# A nanobody against ribonuclease VapC

The target was ribonuclease VapC from Phyllobacteriaceae.

Target sequence: MSVVVDCSVTLSWYLDDETEPLSILIEDHVAEHGAVIPFHWHAEMANGLLMAVRRGRIAYGFIRRAFAQFEELTIVIDDESRHAAKDAAISLGQEHRLSVYDALYLETAMRRGLPLATFDKALQRAAQVAGVPIFQSANP

Starting nanobody, numbered sequentially along the chain: DVQLQASGGGSVQAGGSLRLSCVASQNISSLYNVGWYRQVPGSQRERVALIKRGLTIYAGSVEGRFTISRDNAKNSIYLQMNNLKPEDSAVYYCRAVGLDDYWGQGTQVTVSS

Modelled complex:
Amino acid sequence: MSVVVDCSVTLSWYLDDETEPLSILIEDHVAEHGAVIPFHWHAEMANGLLMAVRRGRIAYGFIRRAFAQFEELTIVIDDESRHAAKDAAISLGQEHRLSVYDALYLETAMRRGLPLATFDKALQRAAQVAGVPIFQSANP
Amino acid sequence: DVQLQASGGGSVQAGGSLRLSCVASQNISSLYNVGWYRQVPGSQRERVALIKRGLTIYAGSVEGRFTISRDNAKNSIYLQMNNLKPEDSAVYYCRAVGLDDYWGQGTQVTVSS
Repeated sequence: MSVVVDCSVTLSWYLDDETEPLSILIEDHVAEHGAVIPFHWHAEMANGLLMAVRRGRIAYGFIRRAFAQFEELTIVIDDESRHAAKDAAISLGQEHRLSVYDALYLETAMRRGLPLATFDKALQRAAQVAGVPIFQSANP
Repeated sequence: DVQLQASGGGSVQAGGSLRLSCVASQNISSLYNVGWYRQVPGSQRERVALIKRGLTIYAGSVEGRFTISRDNAKNSIYLQMNNLKPEDSAVYYCRAVGLDDYWGQGTQVTVSS
């Protein structure tokens, strides 16, 4: 079964160690079953990697290599999220006190009937309220 | 349980080279990410280099000067440090992380101007 992933997860594959066991499990699941991303994921991912370069955590040249690795995975862009950005995502953002950027991950998971993988606690809480399953480490 | 033993630190003048070694007590699966971290007293530990799924990742301050490698036959992880600068002075720690998280004890690197 595929999964919706946000940048807190996909950036963790390269930048941070705080959630490393779950991060590794999600990465393995995505490698086997694929993932779905809303339309804005590429911009968020690129910005996160660029900020990491500015903070000295990675070298500039690594950004190209990171995206090349993502192209080897079965990651599907959800084109309908473009429309959600000016509609359902705004309503979800208001209801759950999320940014529109975070609400897009929730909206995409809801509309596709897929679980959401995120390390963002506010997004996790919103997903629980909305009845969207959160990808879990306890049952791999 | 995996134990990591780091060695190879020492004192060197700026522009010099050192090679750090980290030996694991048992075979580390290629699925483990392996890396080197460093810490200056009073600061948080920072990642210097990592090998992940065959991809090497370097901190911007060390790219082009440092090279991480692993030798699975020897259960070893290496950090070749060239053109060392005083700001590279730190305690260096090796790490192996997968479903479990293992750290070596540190090895001190001191670079004098």

All structures and binding outcomes here were computational predictions, not experimental measurements.

## 1. Ile57 to Gly and Val97 to Lys

Mutating the binder's Ile57 to Gly and Val97 to Lys was strongly disfavored by the calculation, which found no reliable binding mode. In the starting design, the first incumbent, Ile57 of the CDR2 loop lay against target Tyr14 and Phe62, and Val97 of CDR3 against target Glu20. Glycine left no side chain to cover the aromatic pair, a plausible cost, although the lysine may also have contributed.

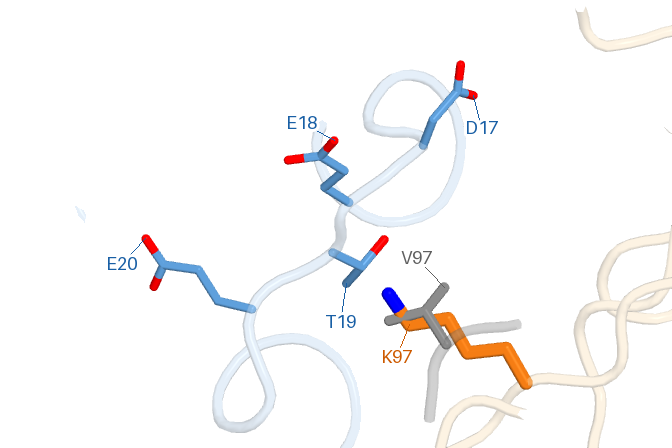
Val97 to Lys near target Asp17, Glu18, Thr19 and Glu20, with the old side chain gray, the new one orange and target residues blue. Each close-up shows one of several predicted models, with close polar atoms joined by dashes; a bond that most other predictions lack is treated as absent in the text.

## 2. Arg53 to Gln and Leu55 to Ala

With CDR2 Arg53 changed to Gln and Leu55 to Ala, the design came out far behind in the prediction and could not be placed with confidence. Arg53 had formed salt bridges with target Glu27 and Asp28, while Leu55 rested against target Phe62 and Arg65. The mutations removed a complementary charge and much of a nonpolar side chain, and either loss could have mattered.

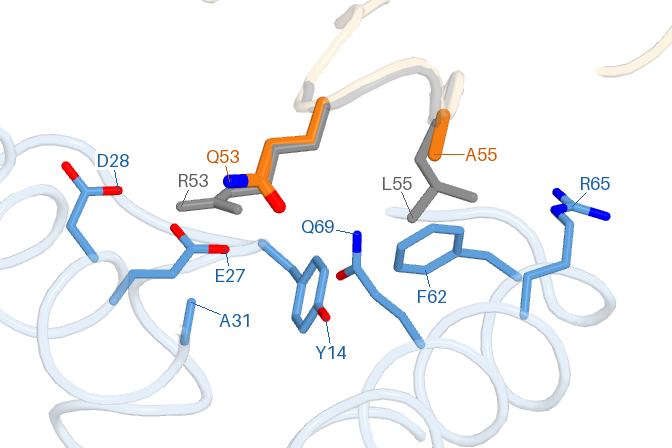
Arg53 to Gln and Leu55 to Ala, laid onto the earlier pose, near target Glu27, Asp28, Phe62 and Arg65.

## 3. Leu31 to Lys and Asn33 to Ser

In CDR1, Leu31 to Lys with Asn33 to Ser was favored by the calculation, and this design became the incumbent. The contacts did not explain the gain. Position 31 made no lasting contact before or after, and serine gave up the faint touch of Asn33 on target Ile24. Added positive charge might have suited the acidic target surface nearby.

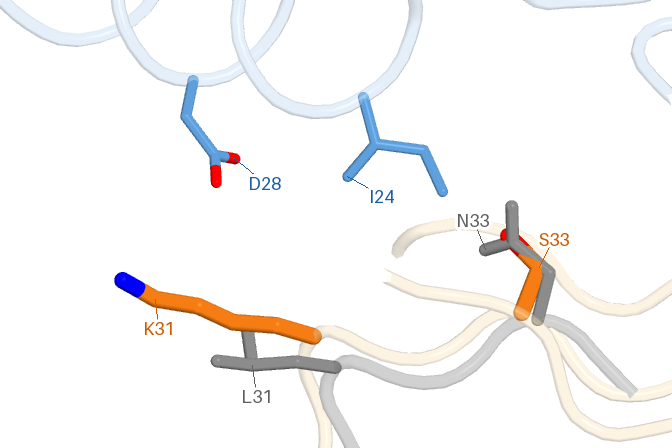
Leu31 to Lys and Asn33 to Ser, shown with target Ile24 and Asp28.

## 4. Thr56 to Pro and Val97 to Phe

The binder's Thr56 became Pro and Val97 became Phe. This design fell far behind the incumbent in the prediction, with no dependable pose. Thr56 had only grazed target Phe62 and Arg65, and Val97 target Ile24, so little direct contact was at stake. Proline, which restricts the backbone, may have distorted CDR2 between Leu55 and Ile57, but its effect could not be separated from that of phenylalanine.

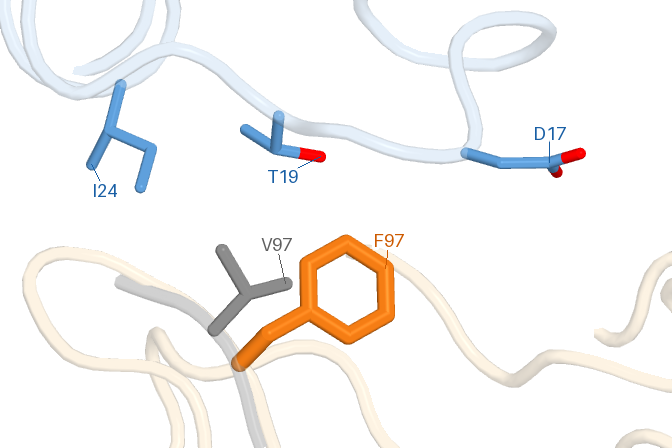
Val97 to Phe near target Asp17, Thr19 and Ile24.

## 5. Lys52 to His and Gly98 to Tyr

The calculation strongly favored Lys52 to His in CDR2 together with Gly98 to Tyr in CDR3, making this the new incumbent. Lys52 had leaned on target Trp13, hydrogen-bonded to its backbone and formed a salt bridge with target Glu27. Histidine kept the backbone bond, exchanged the salt bridge for a hydrogen bond, and settled against Glu27 and target Tyr14.

Gly98 had merely brushed target Pro21 and Ile24. Tyrosine lay against target Ile24 and Asp28 and hydrogen-bonded to the latter, while binder Leu99 gained contact with Pro21. Both new rings could bury surface while satisfying a polar partner, which probably suited this partly oily, partly acidic patch, though neither was tested alone.

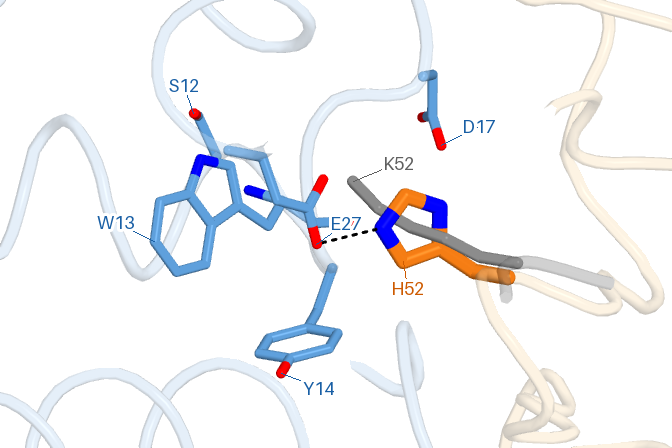
Lys52 to His beside target Trp13, Tyr14 and Glu27.

## 6. Tyr58 to Trp and Leu99 to Trp

Tryptophan in place of both Tyr58 and Leu99 of the binder was heavily disfavored by the calculation. Trp58 preserved the backbone hydrogen bond with target Ala59, and Trp99 met the same target residues as leucine had: Pro21, Ile24 and Leu25. However, the backbone bond between framework Gly60 and target Gly56 disappeared. The extra bulk may have shifted the binder without finding new partners.

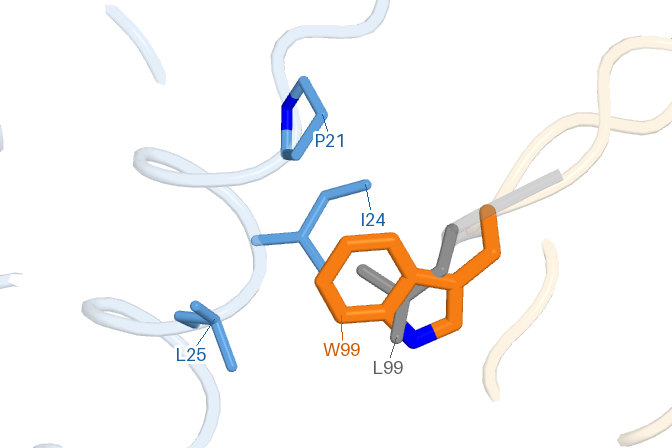
Leu99 to Trp against target Pro21, Ile24 and Leu25.

## 7. Leu55 to Asn and Arg95 to Leu

Changing the binder's Leu55 to Asn and Arg95 to Leu put the design far behind in the prediction, and it adopted a different pose. Leu55 had nestled among target Tyr14, Phe62, Arg65 and Gln69, whereas asparagine only skimmed target Asp16. In CDR3, the hydrogen bond from Arg95 to the backbone of target Asp17 gave way to a leucine contact with target Pro21. A polar amide was probably a poor substitute at the aromatic patch, although either mutation could have prompted the move.

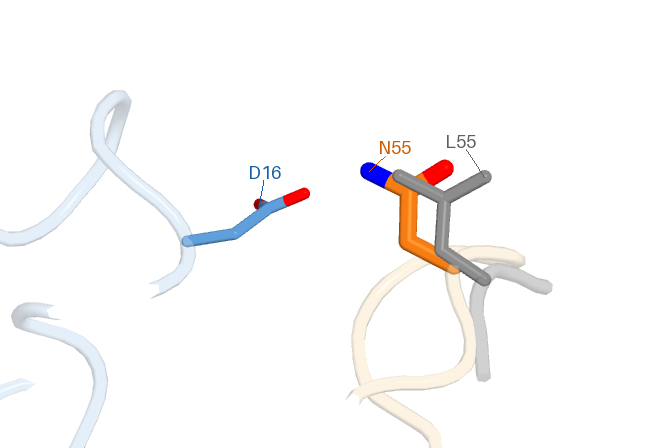
Leu55 to Asn near target Asp16, with the old binder laid onto the new pose.

## 8. Ile57 to Thr and Leu99 to Trp

Ile57 to Thr, paired with Leu99 to Trp, left the binder strongly disfavored by the calculation and without a trustworthy pose. Ile57 had covered target Tyr14, Ile58 and Phe62, and Leu99 target Pro21, Ile24 and Leu25. Threonine kept the branched shape of isoleucine but was smaller and more polar, which may have weakened the hydrophobic fit. Trp99, shared with design 6, was also suspect.

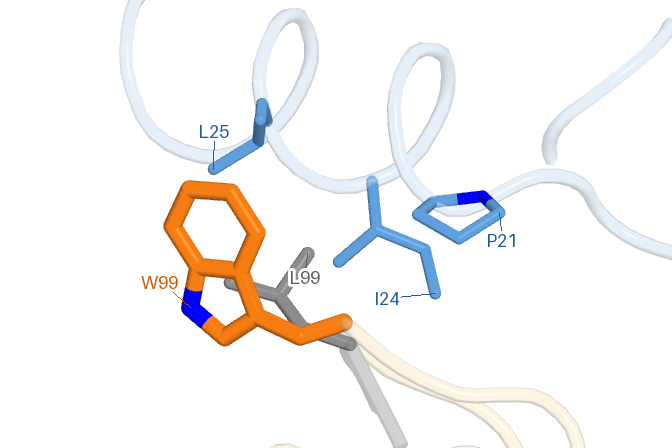
Leu99 to Trp, shown with target Pro21, Ile24 and Leu25.

## 9. His52 to Asn and Arg53 to Gln

When CDR2 His52 became Asn and Arg53 became Gln, the design came out far behind in the prediction, its placement uncertain. His52 had hydrogen-bonded to target Glu27 and the target Trp13 backbone. Arg53 had paired with target Glu27 and Asp28, and its backbone had bonded to target Gln69. Amides could still offer hydrogen bonds, but apparently did not make up for the ring and the charge.

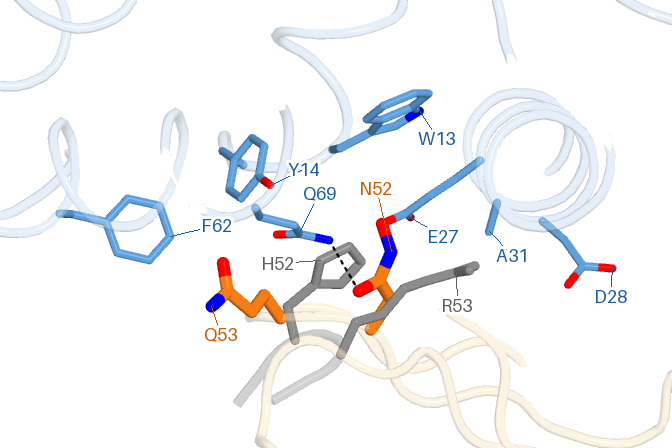
His52 to Asn and Arg53 to Gln near target Trp13, Tyr14, Glu27 and Asp28.

## 10. Val97 to Tyr and Asp101 to Ser

The CDR3 mutations Val97 to Tyr and Asp101 to Ser came out ahead in the prediction and were carried forward in a new incumbent. Val97 had by then been resting against target Thr19, while tyrosine reached target Ile24, joining binder Tyr98 and Leu99 around that side chain. Position 101 had no persistent contact in either form. Better burial of Ile24, less negative charge facing an acidic surface, or both could have accounted for the gain.

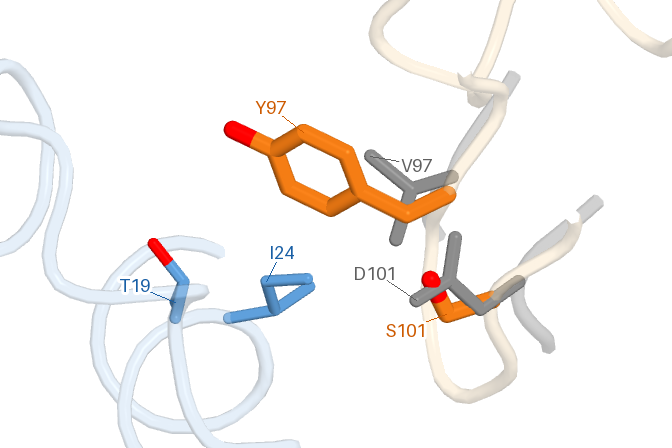
Val97 to Tyr and Asp101 to Ser, shown with target Thr19 and Ile24.

## 11. Arg53 to Thr and Tyr97 to Thr

Threonine at both Arg53 and Tyr97 of the binder was disfavored by a wide margin in the calculation. Thr53 hydrogen-bonded to target Gln69 through its side chain and backbone, but the salt bridges to target Glu27 and Asp28 were gone. Thr97 only brushed target Thr19 and Ile24, and binder Tyr98 no longer lay against Asp28. The new hydrogen bonds seemed poor compensation for these losses.

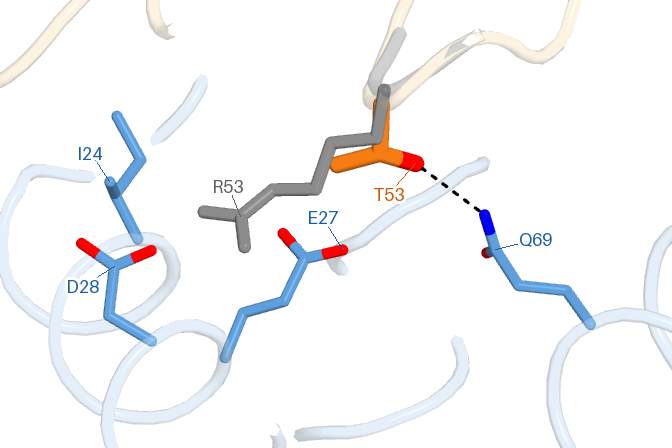
Arg53 to Thr near target Glu27, Asp28 and Gln69.

## 12. Tyr97 to Asp and Tyr98 to Arg

A design carrying Tyr97 to Asp and Tyr98 to Arg in CDR3 finished far behind in the prediction. Asp97 traded contact with target Ile24 for a hydrogen bond to target Thr19. Arg98 stayed against Ile24 and turned the hydrogen bond with target Asp28 into a salt bridge. Charged groups are costly to strip of water, so these polar contacts may not have repaid the loss of the rings, especially with Asp97 near an acidic loop.

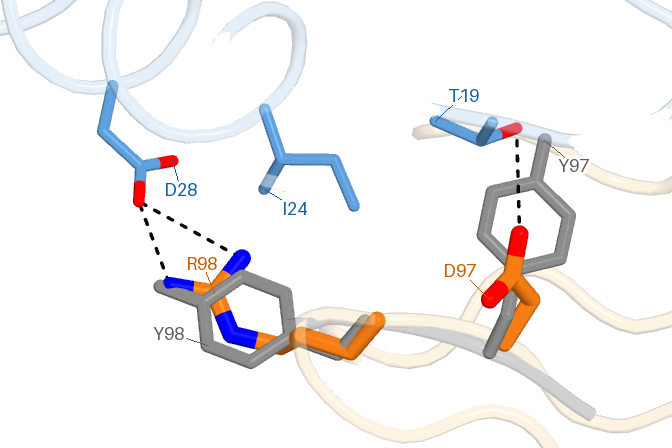
Tyr97 to Asp and Tyr98 to Arg beside target Thr19, Ile24 and Asp28.

## 13. Tyr98 to Gly and Ser101 to Asp

Returning the binder's Tyr98 to Gly and Ser101 to Asp was sharply disfavored by the calculation, and no convincing pose emerged. Glycine could not reproduce the tyrosine's contacts with target Ile24 and Asp28. Since Ser101 had made no regular contact, the missing ring was the more obvious explanation, though the restored negative charge may have added to it.

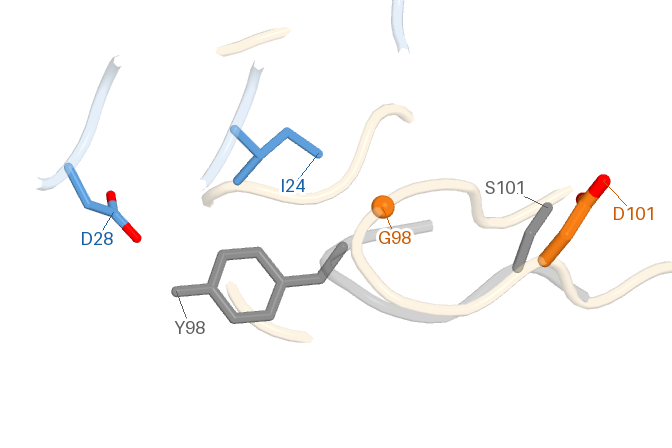
Tyr98 to Gly and Ser101 to Asp, shown with target Ile24 and Asp28.

## 14. Arg53 to Ser and Ile57 to Leu

With Arg53 to Ser and Ile57 to Leu in CDR2, the design came out behind in the prediction. Ser53 hydrogen-bonded to target Glu27 and, through its backbone, to target Gln69, but lacked the salt bridges. Leu57 retained target Tyr14 and Phe62 while losing target Ile58, and binder Leu55 picked up target Arg65. Keeping a polar link and a hydrophobic side chain may explain why the setback was smaller than in other designs altering these positions.

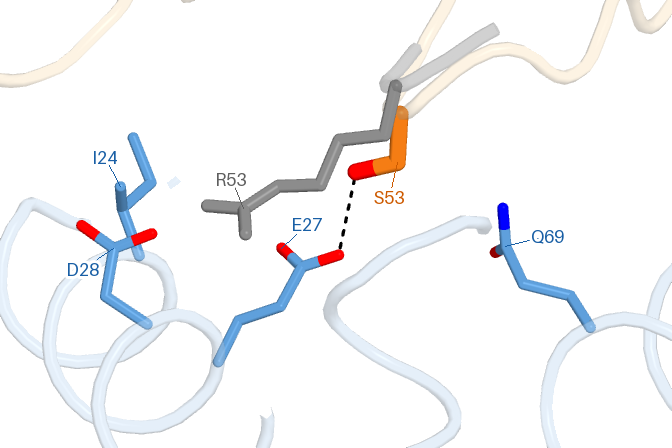
Arg53 to Ser near target Glu27, Asp28 and Gln69.

## 15. Tyr98 to Asn and Leu99 to Lys

The calculation disfavored the CDR3 pair Tyr98 to Asn and Leu99 to Lys. Asn98 lost target Asp28 and scarcely reached target Ile24. Lys99 kept target Leu25 but relinquished target Pro21 and Ile24. These polar replacements probably left the nonpolar face of the target helix less well covered.

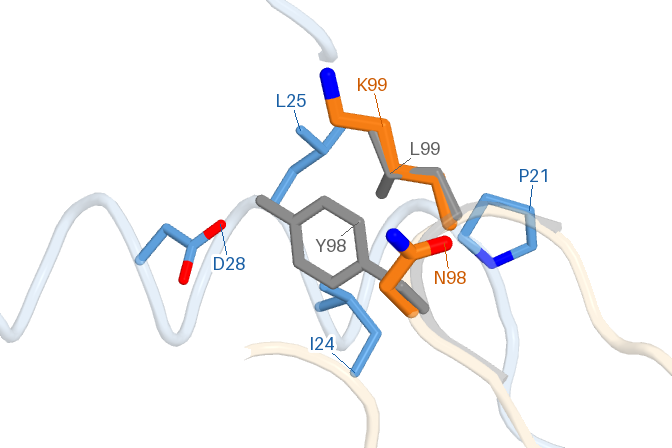
Tyr98 to Asn and Leu99 to Lys near target Pro21, Ile24, Leu25 and Asp28.

## 16. Arg95 to His and Tyr98 to Leu

Mutating CDR3 Arg95 to His and Tyr98 to Leu left the design far behind in the prediction, with its binding mode unresolved. Arg95 had lain along target Glu18, and histidine was shorter and largely uncharged. Leucine might have suited target Ile24 but could not supply the tyrosine's hydrogen bond to target Asp28. Either change could have been responsible.

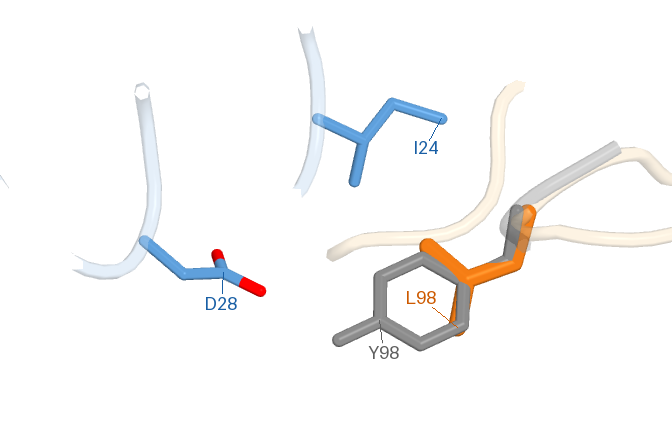
Tyr98 to Leu, shown with target Ile24 and Asp28.

## 17. Thr56 to Arg and Tyr98 to Ser

The binder mutations Thr56 to Arg and Tyr98 to Ser were disfavored by the calculation. Arg56, like threonine, only grazed target Phe62 and Arg65. Ser98 made glancing contact with target Ile24 and lost target Asp28, suggesting that a hydroxyl needed the reach and surface of the ring to be useful here.

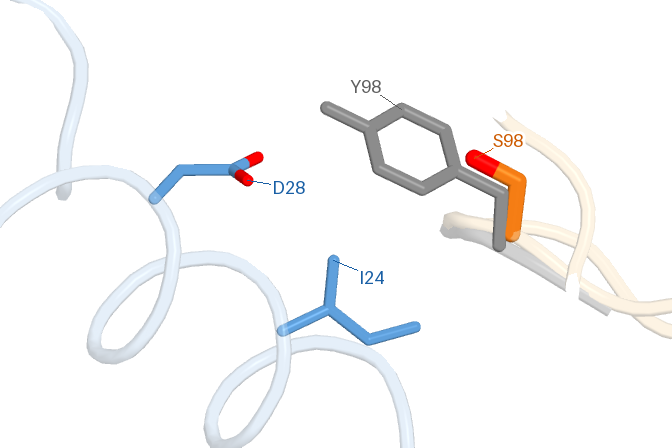
Tyr98 to Ser near target Ile24 and Asp28.

## 18. Arg53 to Glu and Leu55 to Ile

Arg53 to Glu with Leu55 to Ile, both in CDR2, came out far behind in the prediction and yielded no secure pose. Glutamate put a negative charge where arginine had paired with target Glu27 and Asp28, making repulsion a likely cause. Isoleucine, branched closer to the backbone, may also have disturbed the fit that Leu55 had with target Tyr14, Phe62 and Gln69.

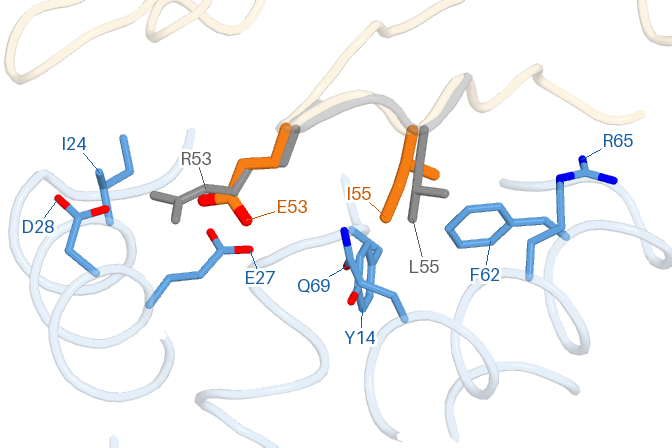
Arg53 to Glu and Leu55 to Ile, laid onto the earlier pose, near target Tyr14, Glu27, Asp28, Phe62 and Gln69.

## What the predictions favored

Design 10 was the best overall, far ahead of the start in the prediction and with a confidently modelled interface. It carried Leu31 to Lys, Asn33 to Ser, Lys52 to His, Val97 to Tyr, Gly98 to Tyr and Asp101 to Ser.

Final sequence: DVQLQASGGGSVQAGGSLRLSCVASQNISSKYSVGWYRQVPGSQRERVALIHRGLTIYAGSVEGRFTISRDNAKNSIYLQMNNLKPEDSAVYYCRAYYLDSYWGQGTQVTVSS

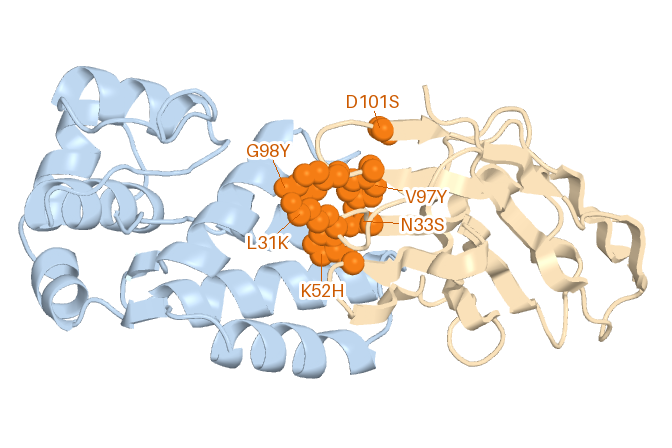
The final complex, with the target pale blue, the binder pale orange and side chains differing from the start as orange spheres.

Because mutations came in pairs, preferences at single positions remained inferences. In CDR2, the predictions favored hydrophobic Leu55 and Ile57 over target Tyr14 and Phe62, a positive Arg53 facing target Glu27 and Asp28, and a hydrogen-bonding ring, His52, between Glu27 and the target Trp13 backbone. In CDR3, they favored Tyr97, Tyr98 and Leu99 around target Ile24, with Tyr98 bonding to Asp28 and Leu99 extending to target Pro21 and Leu25.

Supporting contacts came from binder Arg95 beside target Glu18, and from framework Tyr37, Arg47 and Glu63 along target Tyr14, Asp16 and Ala59. Backbone hydrogen bonds joined binder Tyr58 and Gly60 to target Ala59 and Gly56, respectively.

The calculation disfavored designs that put small or polar side chains at binder positions 55, 57 or 99, removed or reversed the charge at 53, replaced Arg95 or Tyr98, or introduced tryptophan at 99. Overall, it favored well-fitted nonpolar cover for the target's hydrophobic patches, bordered by hydrogen-bond donors and positive charge for its acidic residues.